Client: The target is a GreA/GreB family elongation factor from Cellvibrionaceae.

Target sequence: MASKPKITLTKDVYERLWKLLELVPEDTITNQLEEELERAKIVTPAKLPDDVVTMHSQVTFTVQSTGKTFTYTLVYPTELDNTENKLSILSPIGSAIIGLKQGQEIDWPISKTQRTTVKVDAVSRAD

Starting nanobody: QVQLQESGGGLVQAGGSLRLSCTASGRTISYYNMGWFRQAPGKDREFVAAISWNGGSTDNAGSVKGRFTISRDNAKNTVYLQMNSLKPEDTAVYYCAAAQATLTKDEELYHYWGQGTQVTVSS

Here is the predicted structure of the unmutated complex.
């Protein structure tokens, strides 16, 4: 599996993600996110690039195997509800796309034997 | 690391009822929104119903509204699909799935899938 580049975060998001990891059961996704946090680059909000996925980014992404495009907001699990399109940071797609830039792709398993890619088409941040 | 196993499928005459079960192992489903999908031969897989992790919200495809009811029993780690007033067009393999996203009909957002159970509705 190709290494994901270092993710770039603000200090507040970094700290909140570490607190989240303390509260939830360990699994493959939480371990991957922990590894990304251990090597994350911390910047001020002014230096966070506009085209990089972070918490509360609205992300348009395409699942290449189906060609379908989705727009979801990346959220903490406690923010999930039955309103708007929200995707948990602890979901497989959510954990995979945090820190990617617009235009980047990442491998995505469909099943144990089938894979596709997820391409980040657009990123916008909430004000 | 959630494994899902459907059961309760079979052959039933039109107008009849079946109750499908989806039992999880490996992890509790109390953290997951759950859905049912179905795939008839030669067709794309389609959304049937979904239920939120706490049971507070459900969504049904228009084609099954009023006939199918999704429910969950988190203590038994099980999701159910009660199917009433069955029609031949309900014939399909039915799949249970789990997601950590807003309640959704979009199968791409479901992470864990069962192997499916066959439902056949004869006229």
């Amino acid at each position: 599996m190709a290494s994901k580049p270092k993710i770039t975060l603000t200090k507040d998001v970094y700290e909140r993600l570490w607190k989240l990891l303390e509260l939830v059961p360990e699994d493959t996704i939480t371990n991957q996110l922990e590894e990304e946090l251990e090597r994350a680059k911390i910047v001020t909000p002014a230096k966070l690039p506009d085209d990089v996925v972070t918490m509360h980014s609205q992300v348009t992404f395409t699942v290449q195997s189906t060609g379908k495009t989705f727009t979801y907001t990346l959220v903490y699990p406690t923010e999930l509800d039955n309103t708007e399109n929200k995707l948990s940071i602890l979901s497989p797609i959510g954990s995979a796309i945090i820190g990617l830039k617009q235009g980047q792709e990442i491998d995505w398993p469909i099943s144990k034997t089938q894979r596709t890619t997820v391409k980040v088409d657009a990123v916008s941040r909430a004000d | 690391q959630v494994q899902l196993q459907e059961s309760g499928g079979g052959l039933v005459q039109a107008g009849g009822s079946l109750r499908l079960s989806c039992t999880a192992s490996g992890r509790t489903i109390s953290y997951y929104n759950m859905g049912w999908f179905r795939q008839a031969p030669g067709k794309d897989r389609e959304f049937v119903a979904a239920i939120s992790w706490n049971g507070g919200s459900t969504d049904n495809a228009g084609s099954v509204k009023g006939r199918f009811t999704i429910s969950r029993d988190n203590a038994k780690n099980t999701v159910y699909l009660q199917m009433n007033s069955l029609k031949p067009e309900d014939t399909a393999v039915y799949y249970c799935a789990a997601a950590q996203a807003t309640l959704t009909k979009d199968e791409e957002l479901y992470h864990y899938w069962g192997q499916g159970t066959q439902v056949t509705v004869s006229s």

Consultant: Every structure and binding outcome here is computed, not measured by experiment.

Client: Numbering sequentially along each chain, what does Ala101Ser + Leu103Lys do in the nanobody's CDR3?

Consultant: Predicted binding is essentially unchanged, so the starting design remains the parent. Ser101 sits against the target's Leu87 as alanine does, while Lys103 gives up leucine's contact with the target's Asn82. That contact may matter little.

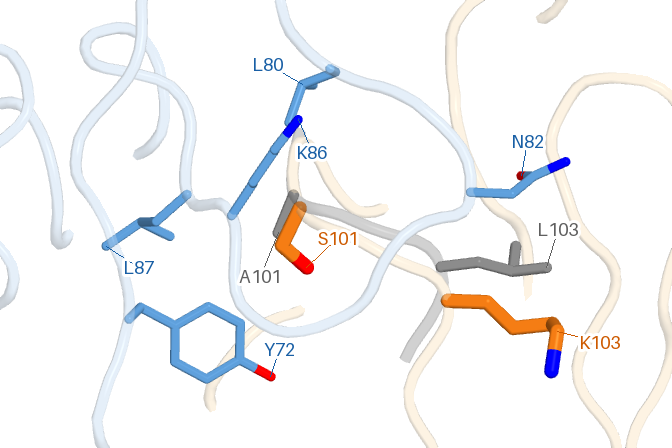
Ala101Ser + Leu103Lys near the target's Asn82 and Leu87, with old side chains gray, new ones orange and target residues blue. Here and below, any dashes link polar atoms that lie close in one sampled model; the description keeps to bonds found in a majority of the models.

Client: What about Gln100Leu + Thr102Ser, in the same loop?

Consultant: This variant is far superior by the score and becomes the parent. Leu100 keeps the backbone hydrogen bond to the target's Ser88 and rests against its Leu90 and Ser91, where a nonpolar side chain plausibly fits better. Ser102 keeps threonine's hydrogen bonds to the target backbone at Glu84 and Lys86 and adds one at Asp81, perhaps because it is smaller. The binder's Arg27 and Leu103 also gain hydrogen bonds. Either change could account for the improvement.

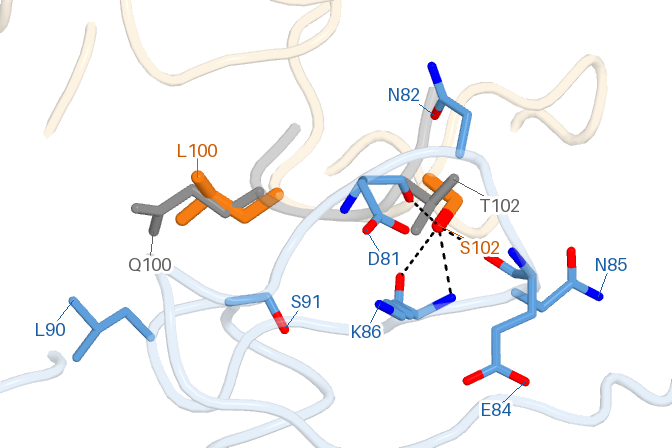
Gln100Leu + Thr102Ser with the target's Asp81, Glu84, Lys86, Leu90 and Ser91.

Client: How does Trp53Arg + Ser57Arg fare in CDR2?

Consultant: Predicted binding is stronger, and both arginines carry forward. Tryptophan only grazes the target's Leu80, whereas Arg53 lies against it and hydrogen bonds to its backbone. Arg57, like serine, hardly reaches the target's Asn82, and the binder's Arg27 loses some contact. Added positive charge may suit this target loop, which carries Asp81 and Glu84, though the two changes cannot be separated.

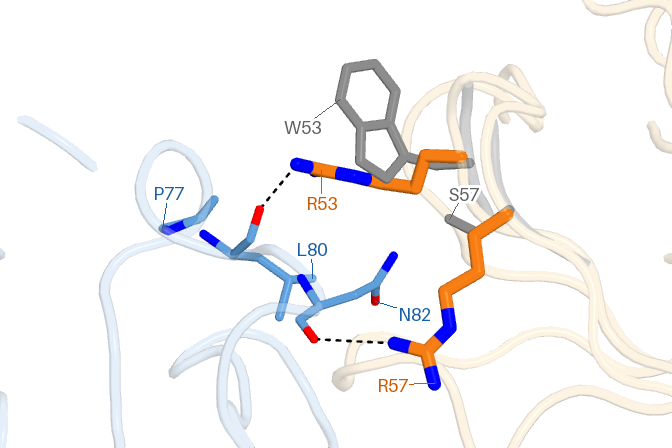
Trp53Arg + Ser57Arg beside the target's Pro77, Leu80 and Asn82.

Client: And Arg53Tyr + Glu108Thr + Leu109Arg?

Consultant: It is far inferior by the score, and no reliable complex emerges. In the parent, CDR3's Glu108 forms a salt bridge with the target's Lys68 and a hydrogen bond with its Thr66, while Leu109 leans on its Phe70 and Tyr72. Threonine cannot make that salt bridge, and arginine brings charge to an aromatic patch. Both are plausible costs, alongside the loss of Arg53.

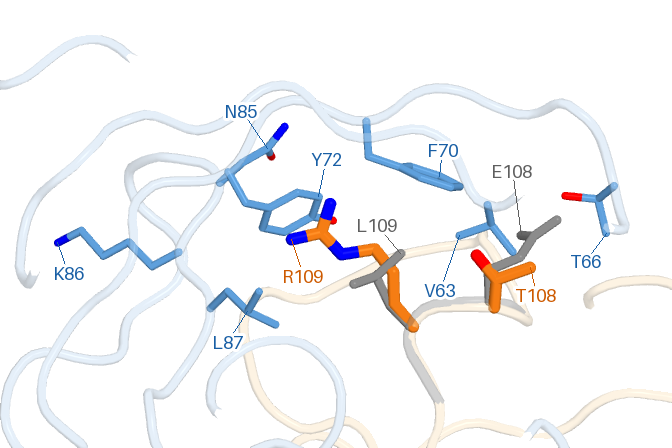
Glu108Thr + Leu109Arg laid onto the parent's pose, near the target's Thr66, Phe70 and Tyr72.

Client: What happens with Leu100His + Leu109Tyr?

Consultant: Predicted binding is much weaker, with no dependable binding mode to inspect. Two binder leucines give way to more polar rings, one facing the target's Leu90 and the other its Phe70 and Tyr72. Disturbed nonpolar packing is a reasonable guess, but either site could be responsible.

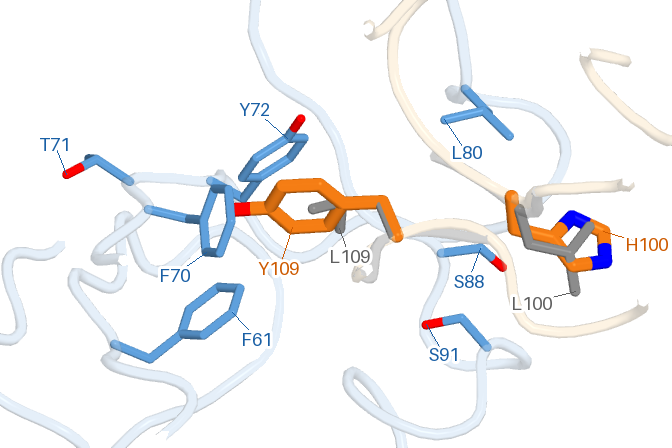
Leu100His + Leu109Tyr placed on the parent's pose, with the target's Phe70, Tyr72, Ser88 and Ser91.

Client: How does Arg53Gln + Ser102Lys compare?

Consultant: By the score, it is far inferior. Gln53 loses the hydrogen bond to the target's Leu80 and only brushes it. Lys102 keeps the backbone pairing with the target's Lys86 and bonds to Asn85, but serine's other bonds to the backbone of Asp81, Glu84 and Lys86 disappear. A long side chain seems a poor substitute for a small hydroxyl tucked into that loop.

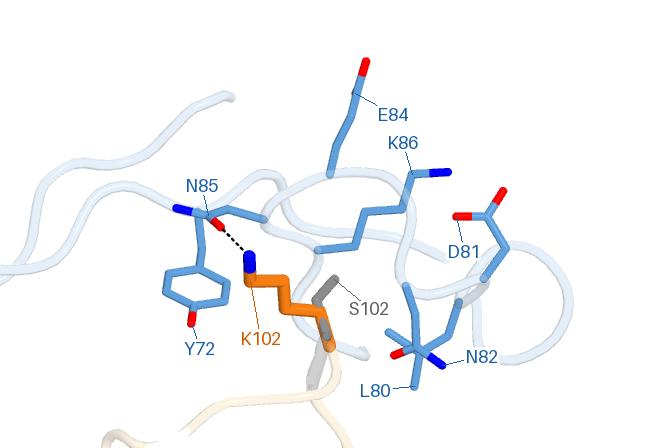
Ser102Lys among the target's Asp81, Asn82, Glu84, Asn85 and Lys86.

Client: What comes of Asn33Thr + Leu109Phe + His111Phe?

Consultant: The variant is about level by the score, so the parent stays. Phe109 extends beyond the target's Phe70 and Tyr72 to Phe61, Leu87 and Ile93, and Phe111 keeps histidine's contact with its Pro92 and Ile93. However, Thr33 in CDR1 drops the hydrogen bond to the target's Asn82. The binder's Ser102 and Leu103 also lose bonds, while its arginines gain some. Gains and losses may cancel, but there appears to be room for a nonpolar ring at 109.

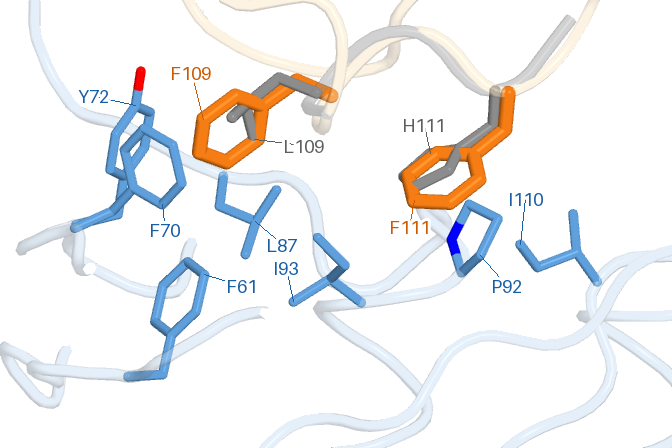
Leu109Phe + His111Phe with the target's Phe61, Phe70, Tyr72, Leu87, Pro92 and Ile93.

Client: What is the effect of Arg27Gln + Leu100His?

Consultant: Much weaker binding is predicted. In CDR1, Gln27 loses arginine's salt bridge to the target's Asp27 and its contact with Pro25. His100 retains the backbone bond to the target's Ser88 and even adds contact with Pro77, so touching more residues is no guarantee of a better design. The lost charge pair, the more polar side chain at 100, or both could be the cause.

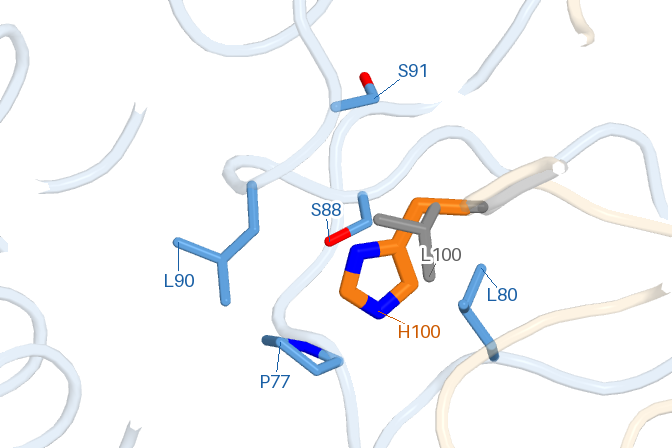
Leu100His near the target's Pro77, Ser88, Leu90 and Ser91.

Client: And Leu100Val + Leu109Trp?

Consultant: This pair is far inferior by the score and yields no trustworthy pose. Both binder positions stay hydrophobic, so shape may be the issue. Valine is shorter and branches close to the backbone that pairs with the target's Ser88. Tryptophan may overfill the patch by the target's Phe70 and Tyr72 that accepts phenylalanine.

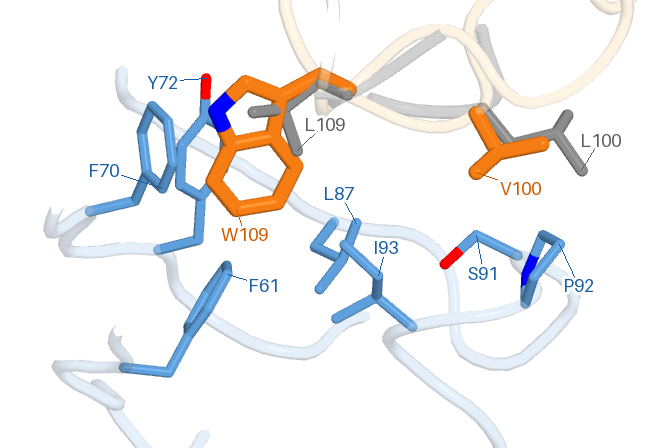
Leu100Val + Leu109Trp overlaid on the parent's pose, with the target's Phe70, Tyr72, Leu87 and Ser91.

Client: Where does Arg57Lys + Leu100Phe land?

Consultant: Predicted binding is far weaker than the parent's. Lys57 keeps the positive charge and settles against the target's Asn82, and Phe100 preserves the contacts with its Ser88, Leu90 and Ser91. Those contacts do not explain the drop. The binder's Asn33 and Leu103 both lose hydrogen bonds to the target's Asn82, however, hinting that the new side chains shift the fit.

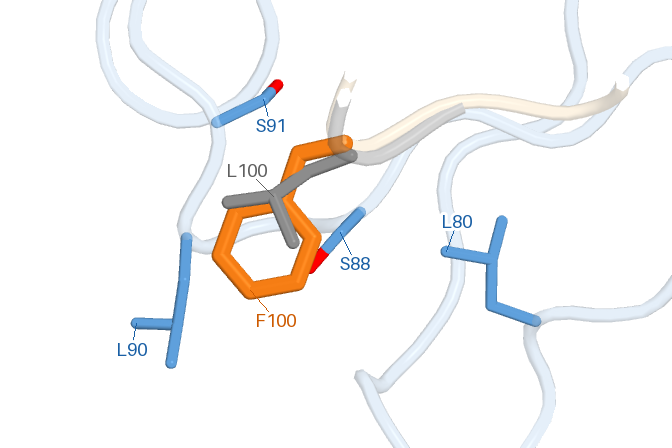
Leu100Phe beside the target's Leu80, Ser88, Leu90 and Ser91.

Client: What about Ser52Tyr + Ser102Gly + Glu108Val?

Consultant: The score rates it far inferior, and the docking is too uncertain to interpret. Gly102 has no hydroxyl to offer the target backbone, and Val108 cannot pair with the target's Lys68 or Thr66. In CDR2, Tyr52 adds bulk where serine just skims the target's Asn82. Any of these could contribute.

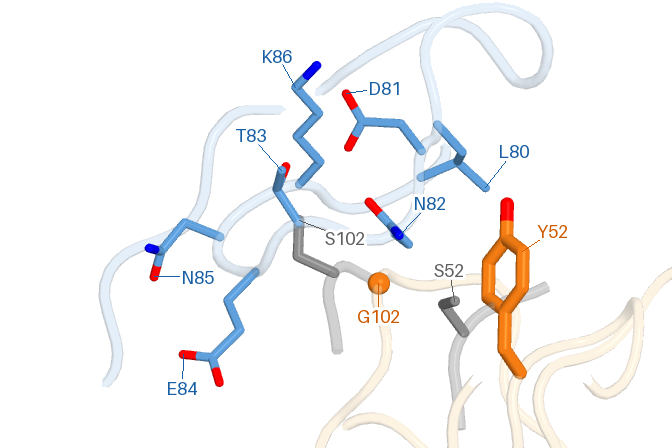
Ser52Tyr + Ser102Gly along the target loop from Leu80 to Lys86.

Client: How does Arg53Gln + Glu108Pro do?

Consultant: Predicted binding is again much weaker. Pro108 still touches the target's Val63 and Phe70, but the salt bridge to Lys68 and hydrogen bond to Thr66 are gone. Gln53 again loses the bond to the target's Leu80. New hydrogen bonds from the binder's Thr104 and Asp106 to the target's Tyr72 do not compensate, suggesting that nonpolar contact alone is not enough at 108.

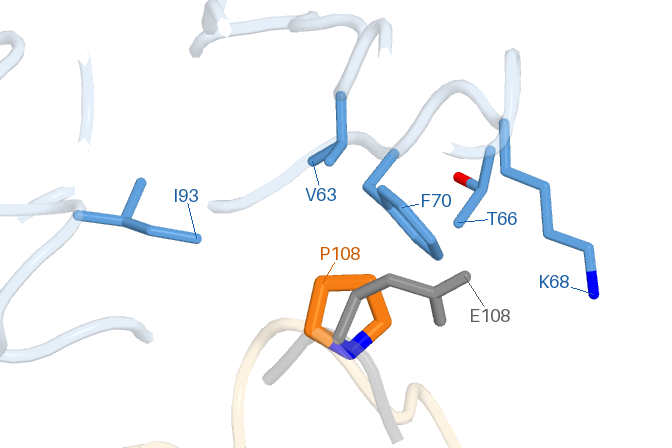
Glu108Pro with the target's Val63, Thr66, Lys68 and Phe70.

Client: What does Asn33Leu + Lys105Arg + Tyr112Gly give?

Consultant: It is superior by the score and becomes the parent. Leu33 loses the hydrogen bond to the target's Asn82, and Gly112, at the end of CDR3, loses tyrosine's contact with its Pro92. Neither lysine nor arginine at 105 engages the target steadily. Elsewhere, the binder's Arg53 trades the target's Leu80 for a salt bridge with Asp81, and Ser102 nestles against its Glu84 and Lys86 while losing the Asp81 bond. The benefit may be indirect, since the changed residues themselves do not explain it.

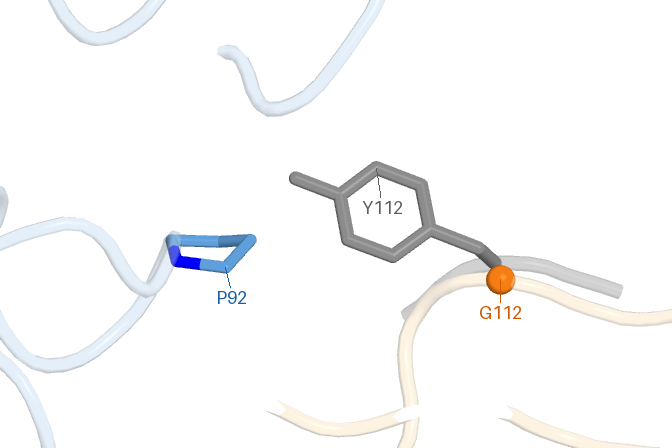
Tyr112Gly beside the target's Pro92.

Client: And Leu100Ile + Ser102Asp + Leu109His?

Consultant: Far weaker binding is predicted, without a credible pose. Ile100 branches next to the backbone that bonds to the target's Ser88. Asp102 brings negative charge toward the target's Asp81 and Glu84, and His109 puts a polar ring where leucine meets its Phe70, Tyr72 and Leu87. Each is a possible liability, and none is isolated.

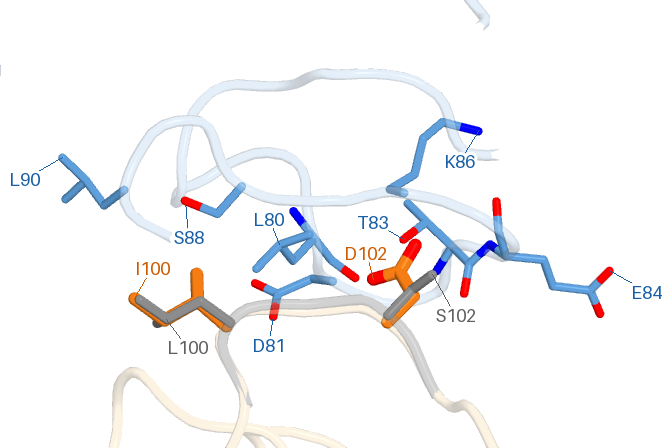
Leu100Ile + Ser102Asp set onto the parent's pose, near the target's Asp81, Glu84, Ser88 and Leu90.

Client: How does Arg53Met + Asp106Tyr turn out?

Consultant: This variant is inferior by the score. Met53 rests on the target's Leu80 instead of forming a salt bridge with Asp81. In CDR3, Tyr106 keeps aspartate's contact with the target's Phe70 but loses its hydrogen bond to Tyr72, and the binder's Leu109 slips off the target's Leu87. These losses apparently outweigh a few hydrogen bonds gained elsewhere.

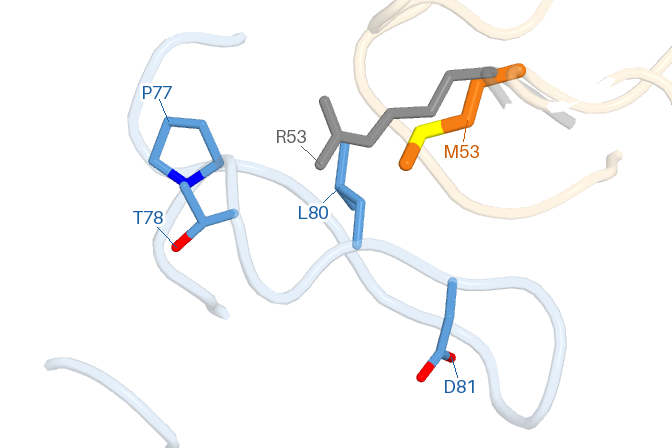
Arg53Met near the target's Pro77, Thr78, Leu80 and Asp81.

Client: What about Arg53Tyr + His111Phe?

Consultant: Predicted binding is about the same, and the parent is retained. Tyr53 gives up the salt bridge to the target's Asp81 and scarcely meets Leu80, while Phe111 touches its Pro92 as histidine does. The binder's Arg57 and Ser102 gain hydrogen bonds to the target backbone, and Asp106 loses its bond to the target's Tyr72. Arg53 therefore seems replaceable here, which points toward the changes at 108 and 109 as the larger problem in the earlier Tyr53 variant.

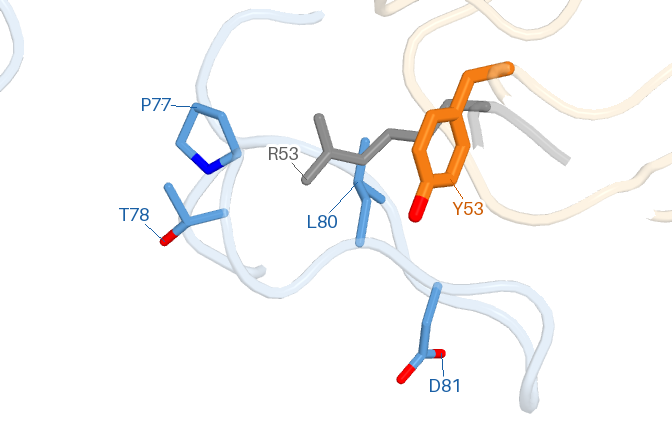
Arg53Tyr with the target's Pro77, Thr78, Leu80 and Asp81.

Client: Which design is best overall?

Consultant: The one carrying Asn33Leu + Trp53Arg + Ser57Arg + Gln100Leu + Thr102Ser + Lys105Arg + Tyr112Gly. Its predicted binding is far stronger than the starting design's, and its interface is modelled with confidence.

Final sequence: QVQLQESGGGLVQAGGSLRLSCTASGRTISYYLMGWFRQAPGKDREFVAAISRNGGRTDNAGSVKGRFTISRDNAKNTVYLQMNSLKPEDTAVYYCAAALASLTRDEELYHGWGQGTQVTVSS

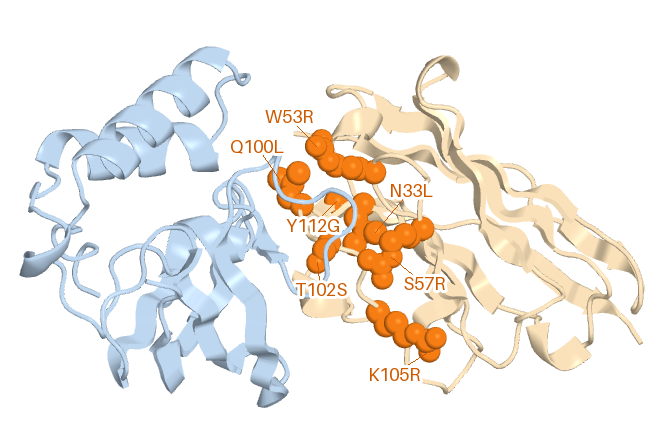
The final complex, with the target pale blue, the binder pale orange and side chains that differ from the start as orange spheres.

Client: So what does this target want from a binder?

Consultant: The predictions favor a CDR3 that pairs its backbone with the target's Lys86 and Ser88. They favor leucine at binder position 100, against the target's Leu90 and Ser91, and a small hydroxyl at 102. Further along, they favor Asp106 bonding to the target's Tyr72, Glu108 pairing with its Lys68 and Thr66, and leucine or phenylalanine at 109 on its Phe70, Tyr72 and Leu87. Position 111 accepts histidine or phenylalanine against the target's Pro92. In CDR2, Arg53 and Arg57 complement the target's Asp81 and Glu84, although 53 has some latitude.

The predictions argue against rings or beta-branched side chains at 100, charge or glycine at 102, losing the acid at 108, and polar or oversized residues at 109. All of these come with other changes, so they are combined trends rather than effects established for single residues.